# Fitting a nanobody to a PqqD family protein

How does a binder hold a surface that is part exposed backbone, part grease and part charge? This site on a PqqD family protein from unclassified Theionarchaea poses all three problems. A strand edge offers hydrogen bonds, the helices beside it display hydrophobic side chains, and aspartates lie close by. All structures and binding effects described here come from computation, not measurement.

Target sequence: MRLFVVKTGGRTLRVRKEDFGCAILDRDLYVEGNETVYKVLELFSQGKTLEEAIHILAERENASPEEVRKDVLSLIKMFNDFGWFCEFTETEGE

Starting nanobody sequence: QVQLQESGGGVVGPGGSLRLACAFSGRTSATYDAAWFRQTPGEERDFVAAIYRSFGITSYGDFVEGRFTITRDNAKNTVNLQMNFLKPEDTADYYCAANLRPGSVYDSDYWGQGTQVTVSS

Predicted complex (target, then binder):
Amino acid sequence: MRLFVVKTGGRTLRVRKEDFGCAILDRDLYVEGNETVYKVLELFSQGKTLEEAIHILAERENASPEEVRKDVLSLIKMFNDFGWFCEFTETEGE
Amino acid sequence: QVQLQESGGGVVGPGGSLRLACAFSGRTSATYDAAWFRQTPGEERDFVAAIYRSFGITSYGDFVEGRFTITRDNAKNTVNLQMNFLKPEDTADYYCAANLRPGSVYDSDYWGQGTQVTVSS
Repeated sequence: MRLFVVKTGGRTLRVRKEDFGCAILDRDLYVEGNETVYKVLELFSQGKTLEEAIHILAERENASPEEVRKDVLSLIKMFNDFGWFCEFTETEGE
Repeated sequence: QVQLQESGGGVVGPGGSLRLACAFSGRTSATYDAAWFRQTPGEERDFVAAIYRSFGITSYGDFVEGRFTITRDNAKNTVNLQMNFLKPEDTADYYCAANLRPGSVYDSDYWGQGTQVTVSS
């Protein structure tokens, strides 16, 4: 079982790999997401910036960075609903 | 523009199950992030569960403890909440909501009128 943590906004997210993607435990919420969610969270757990994560994913997926950016930013907006990664949308381009 | 109607509420004994349905009309449910909330008189609404339109994202309040499952049924154009192992504290009015507002799972643009769930001892 692969397990890692990601810190954001004073929260610690515990992420577990699942067959469908991942499960994420925050003290207030239990969240499930697909493989894309898992990959993004894994890169953030490794200390990658938003821009670094976008470029790494684009290279790994043999996809355009602009298309990957659109998907990642859309995912971040959904994470913001949980209070996660709001610092990315407040200070774009960090 | 989208209308939401809940159904499936009722009275059940402890440990029982209910399946709530939120029927979408006017628009397909697949284009919305949708959620279930619950409320008892004199208290604030509690977030129960959400299902997002993308990324396979579902989320649950911590009190759910694996007992509820939110799903989308595109054929019936509904968002459903399967509730198992019900407890007296699950007694509440359950509301369906759509188009969650950014930054919180506690507010949405569209709301149904609610369906009562009563778990009697």

Residues are numbered sequentially along each chain, not by an antibody scheme. At the start, the binder's CDR2 loop and the framework after it follow the target's strand from D28 to N34, while CDR2 side chains reach the helices and CDR3 meets target D81 and F82. Each variant is built on, and compared with, the best design so far, called the parent.

## CDR2 along the strand and helices

Does the S59R variant outperform the parent at binding? No, it is predicted to underperform by a wide margin. In CDR2, the small S59 rests against target V31 and F82. Arginine keeps those contacts, reaches target L29 and forms a salt bridge with target D81. However, framework F47 leaves target L29, and framework D62 loses its backbone hydrogen bond to target D28. The long side chain may gain its salt bridge at the expense of the fit along the strand.

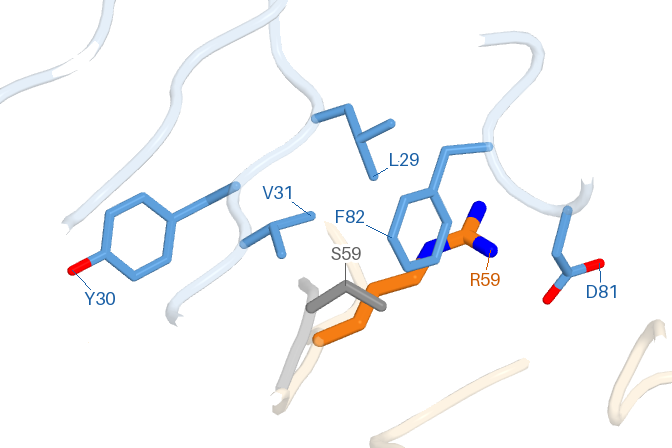
S59R near target L29, V31, D81 and F82, with the old side chain in gray, the new one in orange and target residues in blue. Only one of the repeated predictions is pictured each time, with dashes for its possible hydrogen bonds; the discussion ignores those that don't recur across predictions.

Could F55R + G103K give the binder a tighter hold on the target? No, the modelled hold is much looser. In the parent, F55 of CDR2 nestles among target T36, D71, S74, L75 and M78, and the backbone of G103 in CDR3 hydrogen-bonds to target D81. The variant cannot be placed reliably on the target. Burying arginine in a largely nonpolar pocket would be costly, but either change could be responsible.

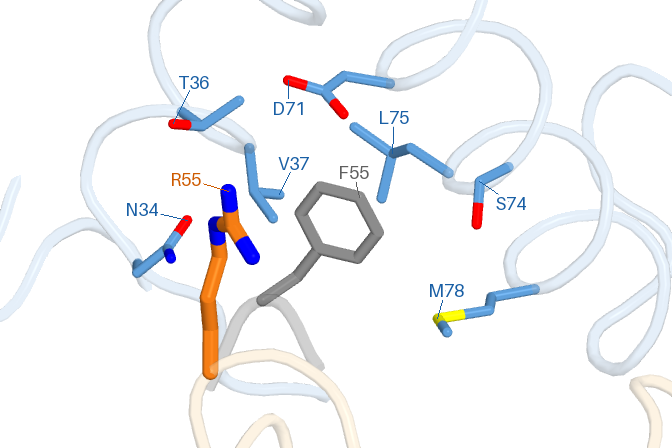
F55R laid onto the parent's pose, among target T36, D71, S74, L75 and M78.

Would the F55H variant outcompete the parent for the target? No, it is expected to lose. Histidine preserves the hydrogen bonds from this position's backbone to target N34 and adds one to target D71, but gives up contact with target T36, S74 and M78. The new polar bond apparently does not repay the packing lost with a smaller, less hydrophobic ring.

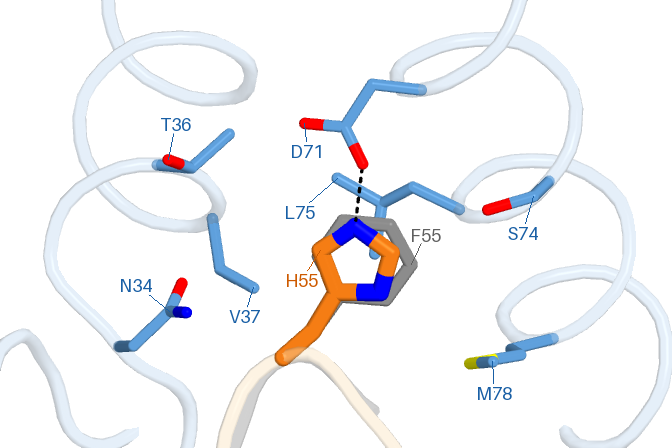
F55H with target N34, T36, D71, S74, L75 and M78.

Could Y52T + S59N weaken the interaction with the target? Yes, the prediction is a severe weakening. The parent's Y52, in CDR2, lies against target M78, D81 and F82 and hydrogen-bonds to that aspartate. Threonine is probably too short to do the same, while asparagine brings a larger polar group toward target V31 and F82. No dependable bound structure emerges, and the two effects cannot be separated.

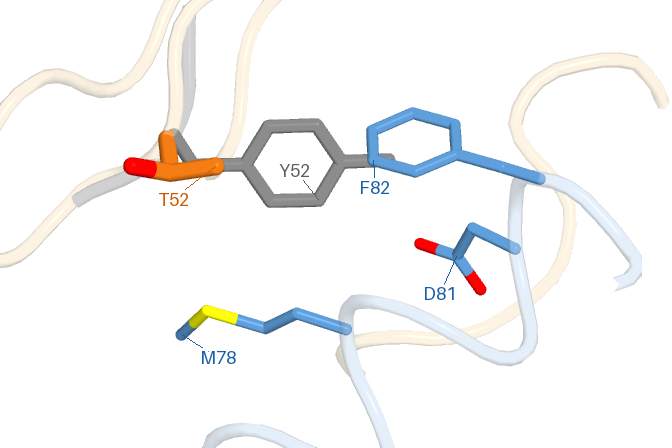
Y52T superimposed on the parent's pose, beside target M78, D81 and F82.

Does F55L + G56A bind better than the parent? No, it is computed to bind far worse. Leucine removes the aromatic ring from the pocket, and alanine adds a methyl group where CDR2 skims target E32, G33 and N34. Either could disturb the fit, but the variant's placement is too uncertain to show how.

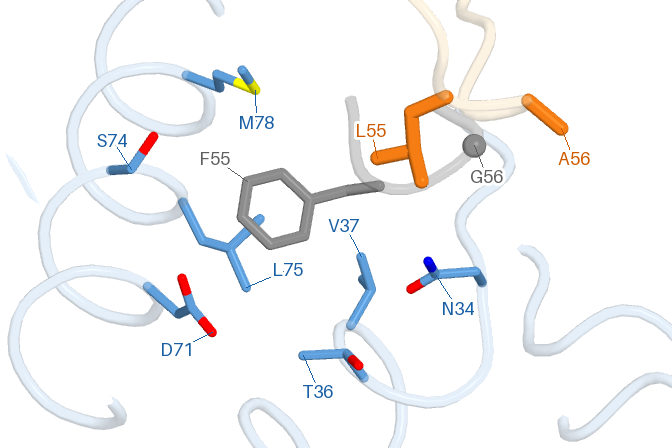
F55L + G56A laid onto the parent's pose, near target N34, T36, L75 and M78.

Could T58Y + G103Y tighten the binder's grip? No, a far looser grip is predicted. Position 58 in CDR2 keeps its backbone hydrogen bond with target E32. In CDR3, Y103 only grazes target D81, where glycine makes a backbone hydrogen bond. Glycine may allow a loop shape that tyrosine resists, although T58Y could also contribute.

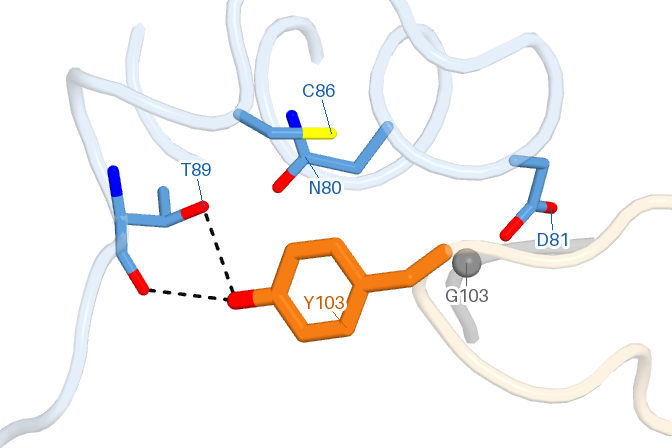
G103Y with target N80, D81, C86 and T89.

Would S54V + P102D win the target away from the parent? No, by prediction it would lose. Both original residues make only glancing contact. Now V54 in CDR2 presses on target M78, D102 in CDR3 forms a salt bridge with target K77, and binder S104 gains a hydrogen bond to target D81. These gains do not explain the result, a reminder that more contacts need not make a better design.

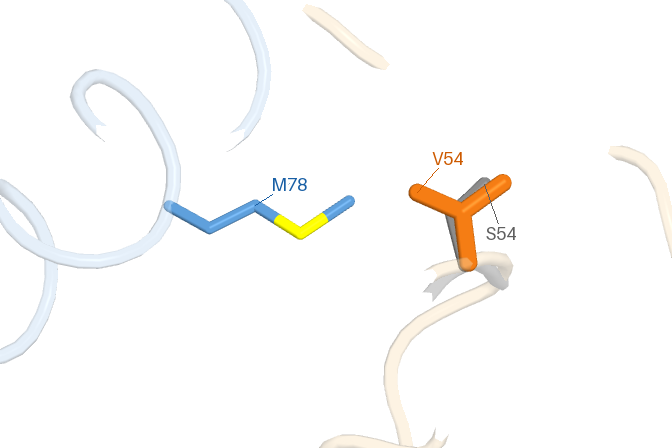
S54V beside target M78.

## The pocket between the helices

Could F55M weaken the interaction? Yes, it is expected to weaken it greatly. Methionine retains the hydrogen bonds to target N34 and still touches target T36, D71, L75 and M78. Contact with target S74 disappears, as does the backbone bond between binder D62 and target D28. A flexible hydrophobic chain seems a poor substitute for a flat, rigid ring.

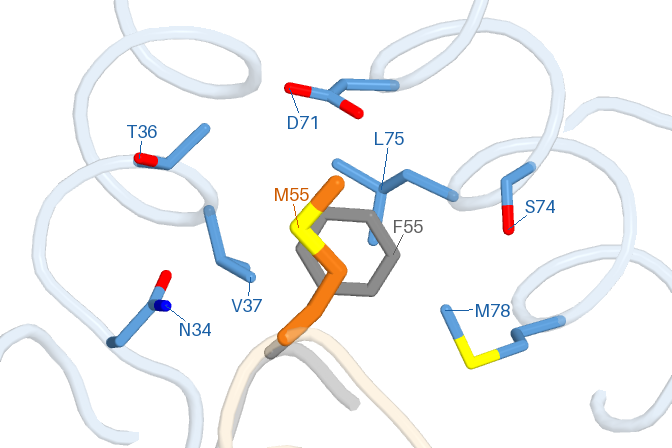
F55M among target N34, T36, D71, S74, L75 and M78.

Does the F55G variant outperform the parent? No, its computed binding falls far short. The backbone still bonds to target N34, but all the side-chain packing in the pocket is gone. Binder F47 and D62 also lose their contacts with target L29 and D28, and a new backbone bond from binder S104 to target D81 does not compensate. Filling the pocket may help seat the rest of the interface.

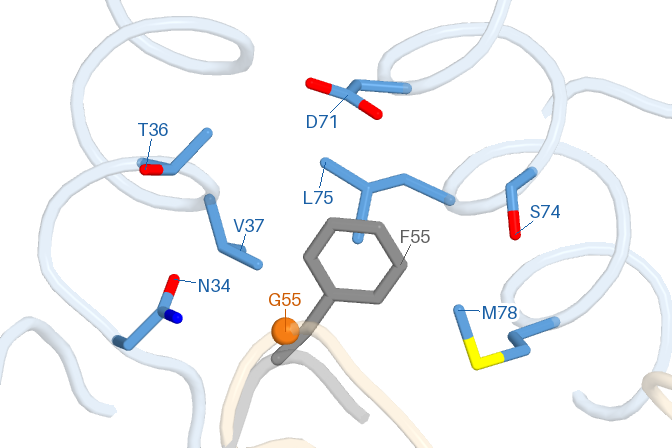
F55G with target N34, T36, D71, L75 and M78.

Could F55W + G103W give the binder a firmer hold? No, the predicted hold is much weaker. Tryptophan keeps most of the pocket contacts but misses target S74, while W103 merely brushes target K77 and D81 and lacks glycine's hydrogen bond. Along the strand, binder F47, S59 and D62 lose contacts with target L29, V31 and D28, respectively. Extra bulk at either position may push the binder out of alignment.

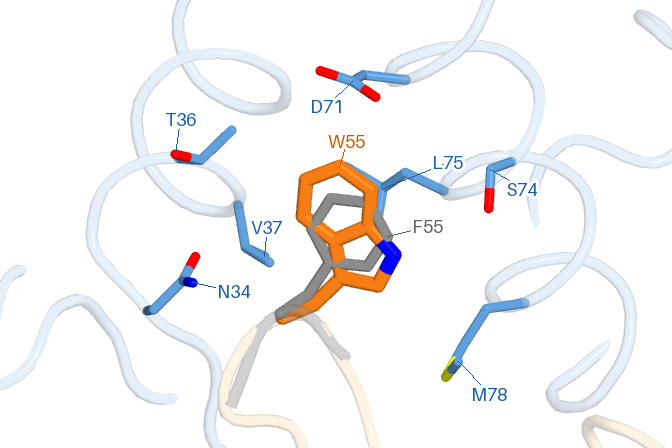
F55W among target T36, D71, S74, L75 and M78.

Would F55L on its own outcompete the parent? No, it is predicted to lose heavily. No trustworthy complex is found, so leucine's contacts are unknown, but this change is evidently damaging even without G56A. Together, the variants suggest that the pocket prefers a flat ring of about phenylalanine's size. That would explain why histidine suffers less than the more hydrophobic leucine or methionine.

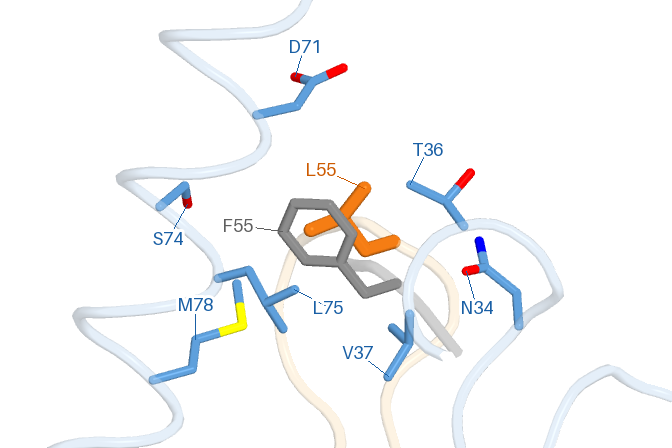
F55L overlaid on the parent's pose, with target T36, D71, S74, L75 and M78.

## The three loops and the target's helical face

Could D33V + V105I weaken the interaction with the target? That is unlikely, as the pair is predicted to strengthen it. In the parent, D33 of CDR1 sits near target D81, putting two negative charges together. Valine removes that charge and makes no lasting contact itself. In CDR3, I105 does not steadily keep the backbone bond and packing that V105 has around target D81 and F82, but binder Y32 now touches target M78 and hydrogen-bonds to target D81. Relief of repulsion is a plausible cause, though neither change is tested alone. This variant becomes the parent.

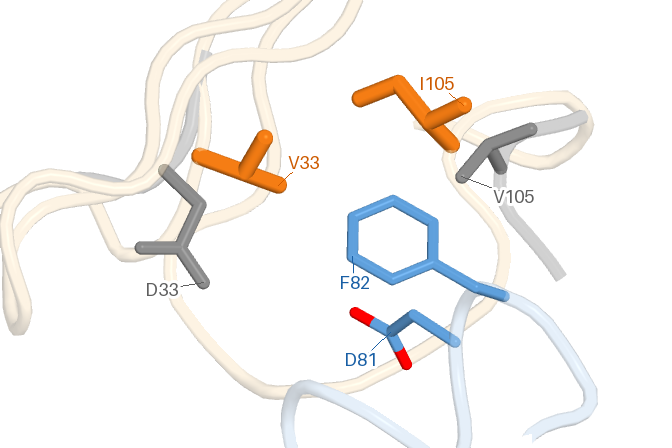
D33V + V105I with target D81 and F82.

Does G56L + S59D outperform this new parent? No, its modelled binding is far poorer. The parent's G56 passes close to the target's strand, and its S59 touches target L29, V31 and F82. The variant has no convincing bound arrangement. Leucine may crowd the strand, or aspartate may pay heavily for shedding water beside those nonpolar residues.

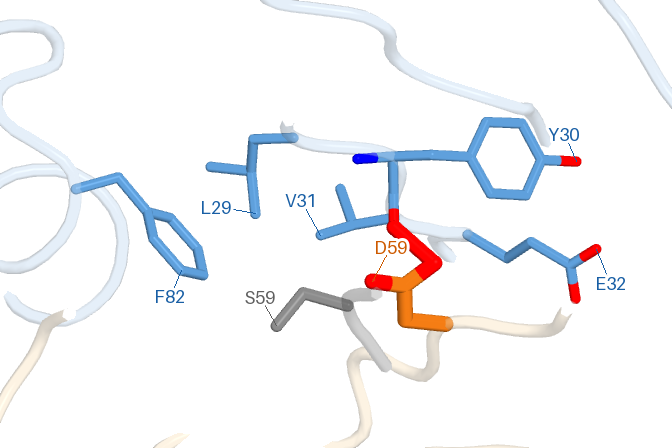
S59D near target L29, V31 and F82.

Could S108Y give the binder a tighter hold on the target? Yes, a tighter hold is predicted. Neither serine nor tyrosine at this CDR3 position makes a persistent target contact. Elsewhere, binder I105 gains a backbone bond to target D81 and packing against target F82, and binder S59 hydrogen-bonds to the backbone of target Y30, while binder Y32 loses its bond to target D81. The effect appears indirect, perhaps through the shape of CDR3. S108Y joins D33V + V105I in the parent.

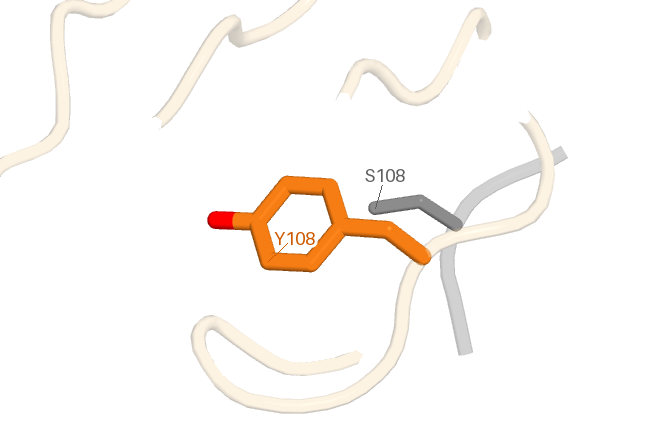
S108Y, with no target residue near enough to be drawn.

Would Y32I + I57H outcompete the parent for the target? No, it is expected to lose badly. In the parent, Y32 of CDR1 leans on target M78, and I57 of CDR2 covers target V37, M78 and F82. A polar histidine probably suits that greasy patch poorly, and losing the tyrosine ring may add to the cost. With no reliable structure for the variant, neither idea can be checked.

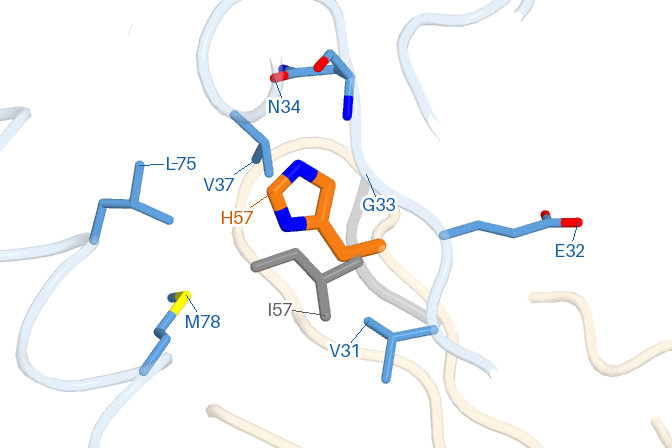
I57H laid onto the parent's pose, near target V31, V37, L75 and M78.

## The strand edge and the CDR3 rim

Could T58M weaken the interaction? Probably not, since predicted binding stays similar. Threonine and methionine make the same backbone hydrogen bond with target E32. This CDR2 position seems to work through its main chain, leaving some freedom in the side chain. The parent keeps T58.

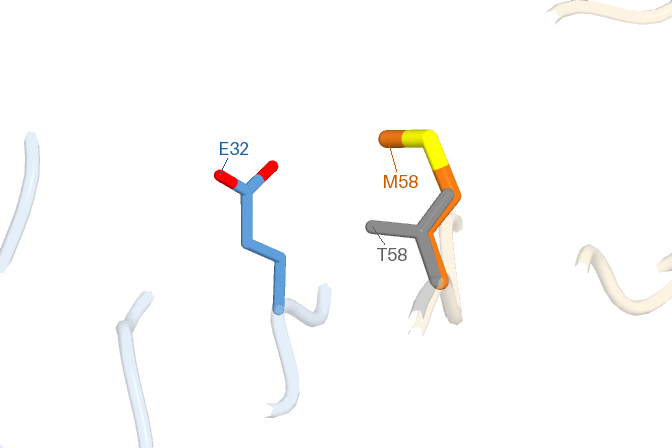
T58M beside target E32.

Does S54G + I105L outperform the parent at binding? No, they are computed to perform alike. Glycine, like serine, only skims target M78. Leucine keeps the backbone bond to target D81 and the contact with target F82, and also reaches target L29. Meanwhile, binder S59 trades its hydrogen bond to target Y30 for contact with target V31. The differences appear small or offsetting, and neither change is carried forward.

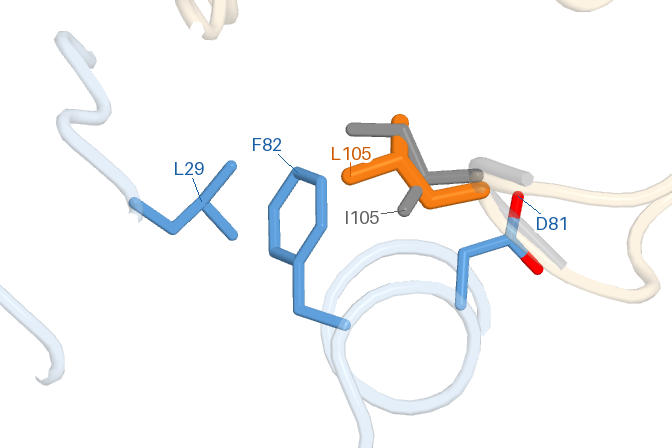
I105L with target L29, D81 and F82.

Could G56F + S104D tighten the hold on the target? No, it is predicted to loosen sharply. Phenylalanine presses against target N34, and neighbouring binder F55 loses one of its hydrogen bonds to that residue. In CDR3, D104 touches target D81 as lightly as serine does, but now carries a like charge. Binder Y32 regains its bond to target D81 without rescuing the variant. Crowding, repulsion or both may be at work.

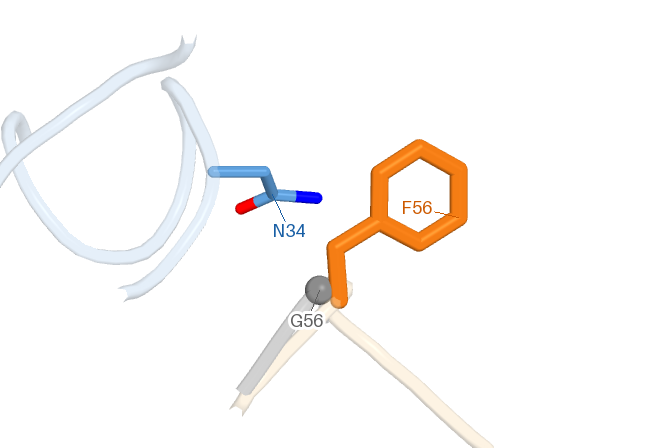
G56F beside target N34.

## The whole interface

The best design overall is D33V + V105I + S108Y, which is predicted to bind better than the starting nanobody and has a confidently modelled interface.

Final sequence: QVQLQESGGGVVGPGGSLRLACAFSGRTSATYVAAWFRQTPGEERDFVAAIYRSFGITSYGDFVEGRFTITRDNAKNTVNLQMNFLKPEDTADYYCAANLRPGSIYDYDYWGQGTQVTVSS

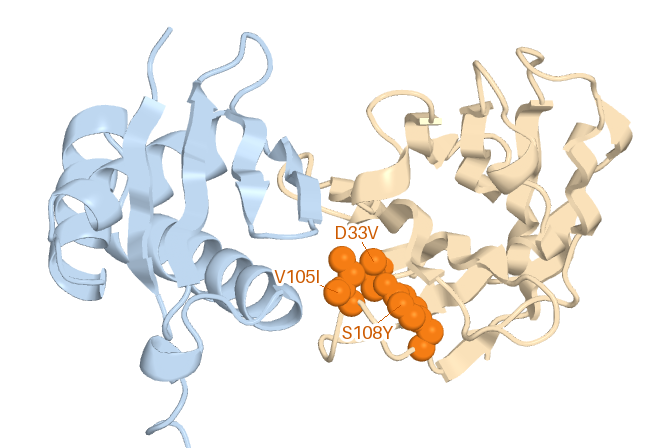
The final complex, with the target in pale blue, the binder in pale orange and the side chains that differ from the start as orange spheres.

The predictions favor a binder whose CDR2 carries the interface. Phenylalanine at 55 fills the pocket by target L75 and M78, and every replacement tried there fares worse. Hydrophobic I57 and aromatic, hydrogen-bonding Y52 cover target M78 and F82, although they are only tested in paired changes. The backbones of binder residues 55, 58, 60 and 62 pair with the target's strand and its flanking loops, an arrangement that appears to prefer glycine at 56 and a small serine at 59. Position 58 accepts threonine or methionine.

Around target D81, the predictions favor a neutral residue at binder position 33, glycine at 103 and an aliphatic side chain such as isoleucine or leucine at 105, with tyrosine at 108 helping from outside the contact surface. They argue against added bulk at 56 or 103, charge at 59 and, more tentatively, acidic side chains near target D81. A new salt bridge or hydrogen bond is not expected to pay if it costs the packing in the pocket or the pairing along the strand.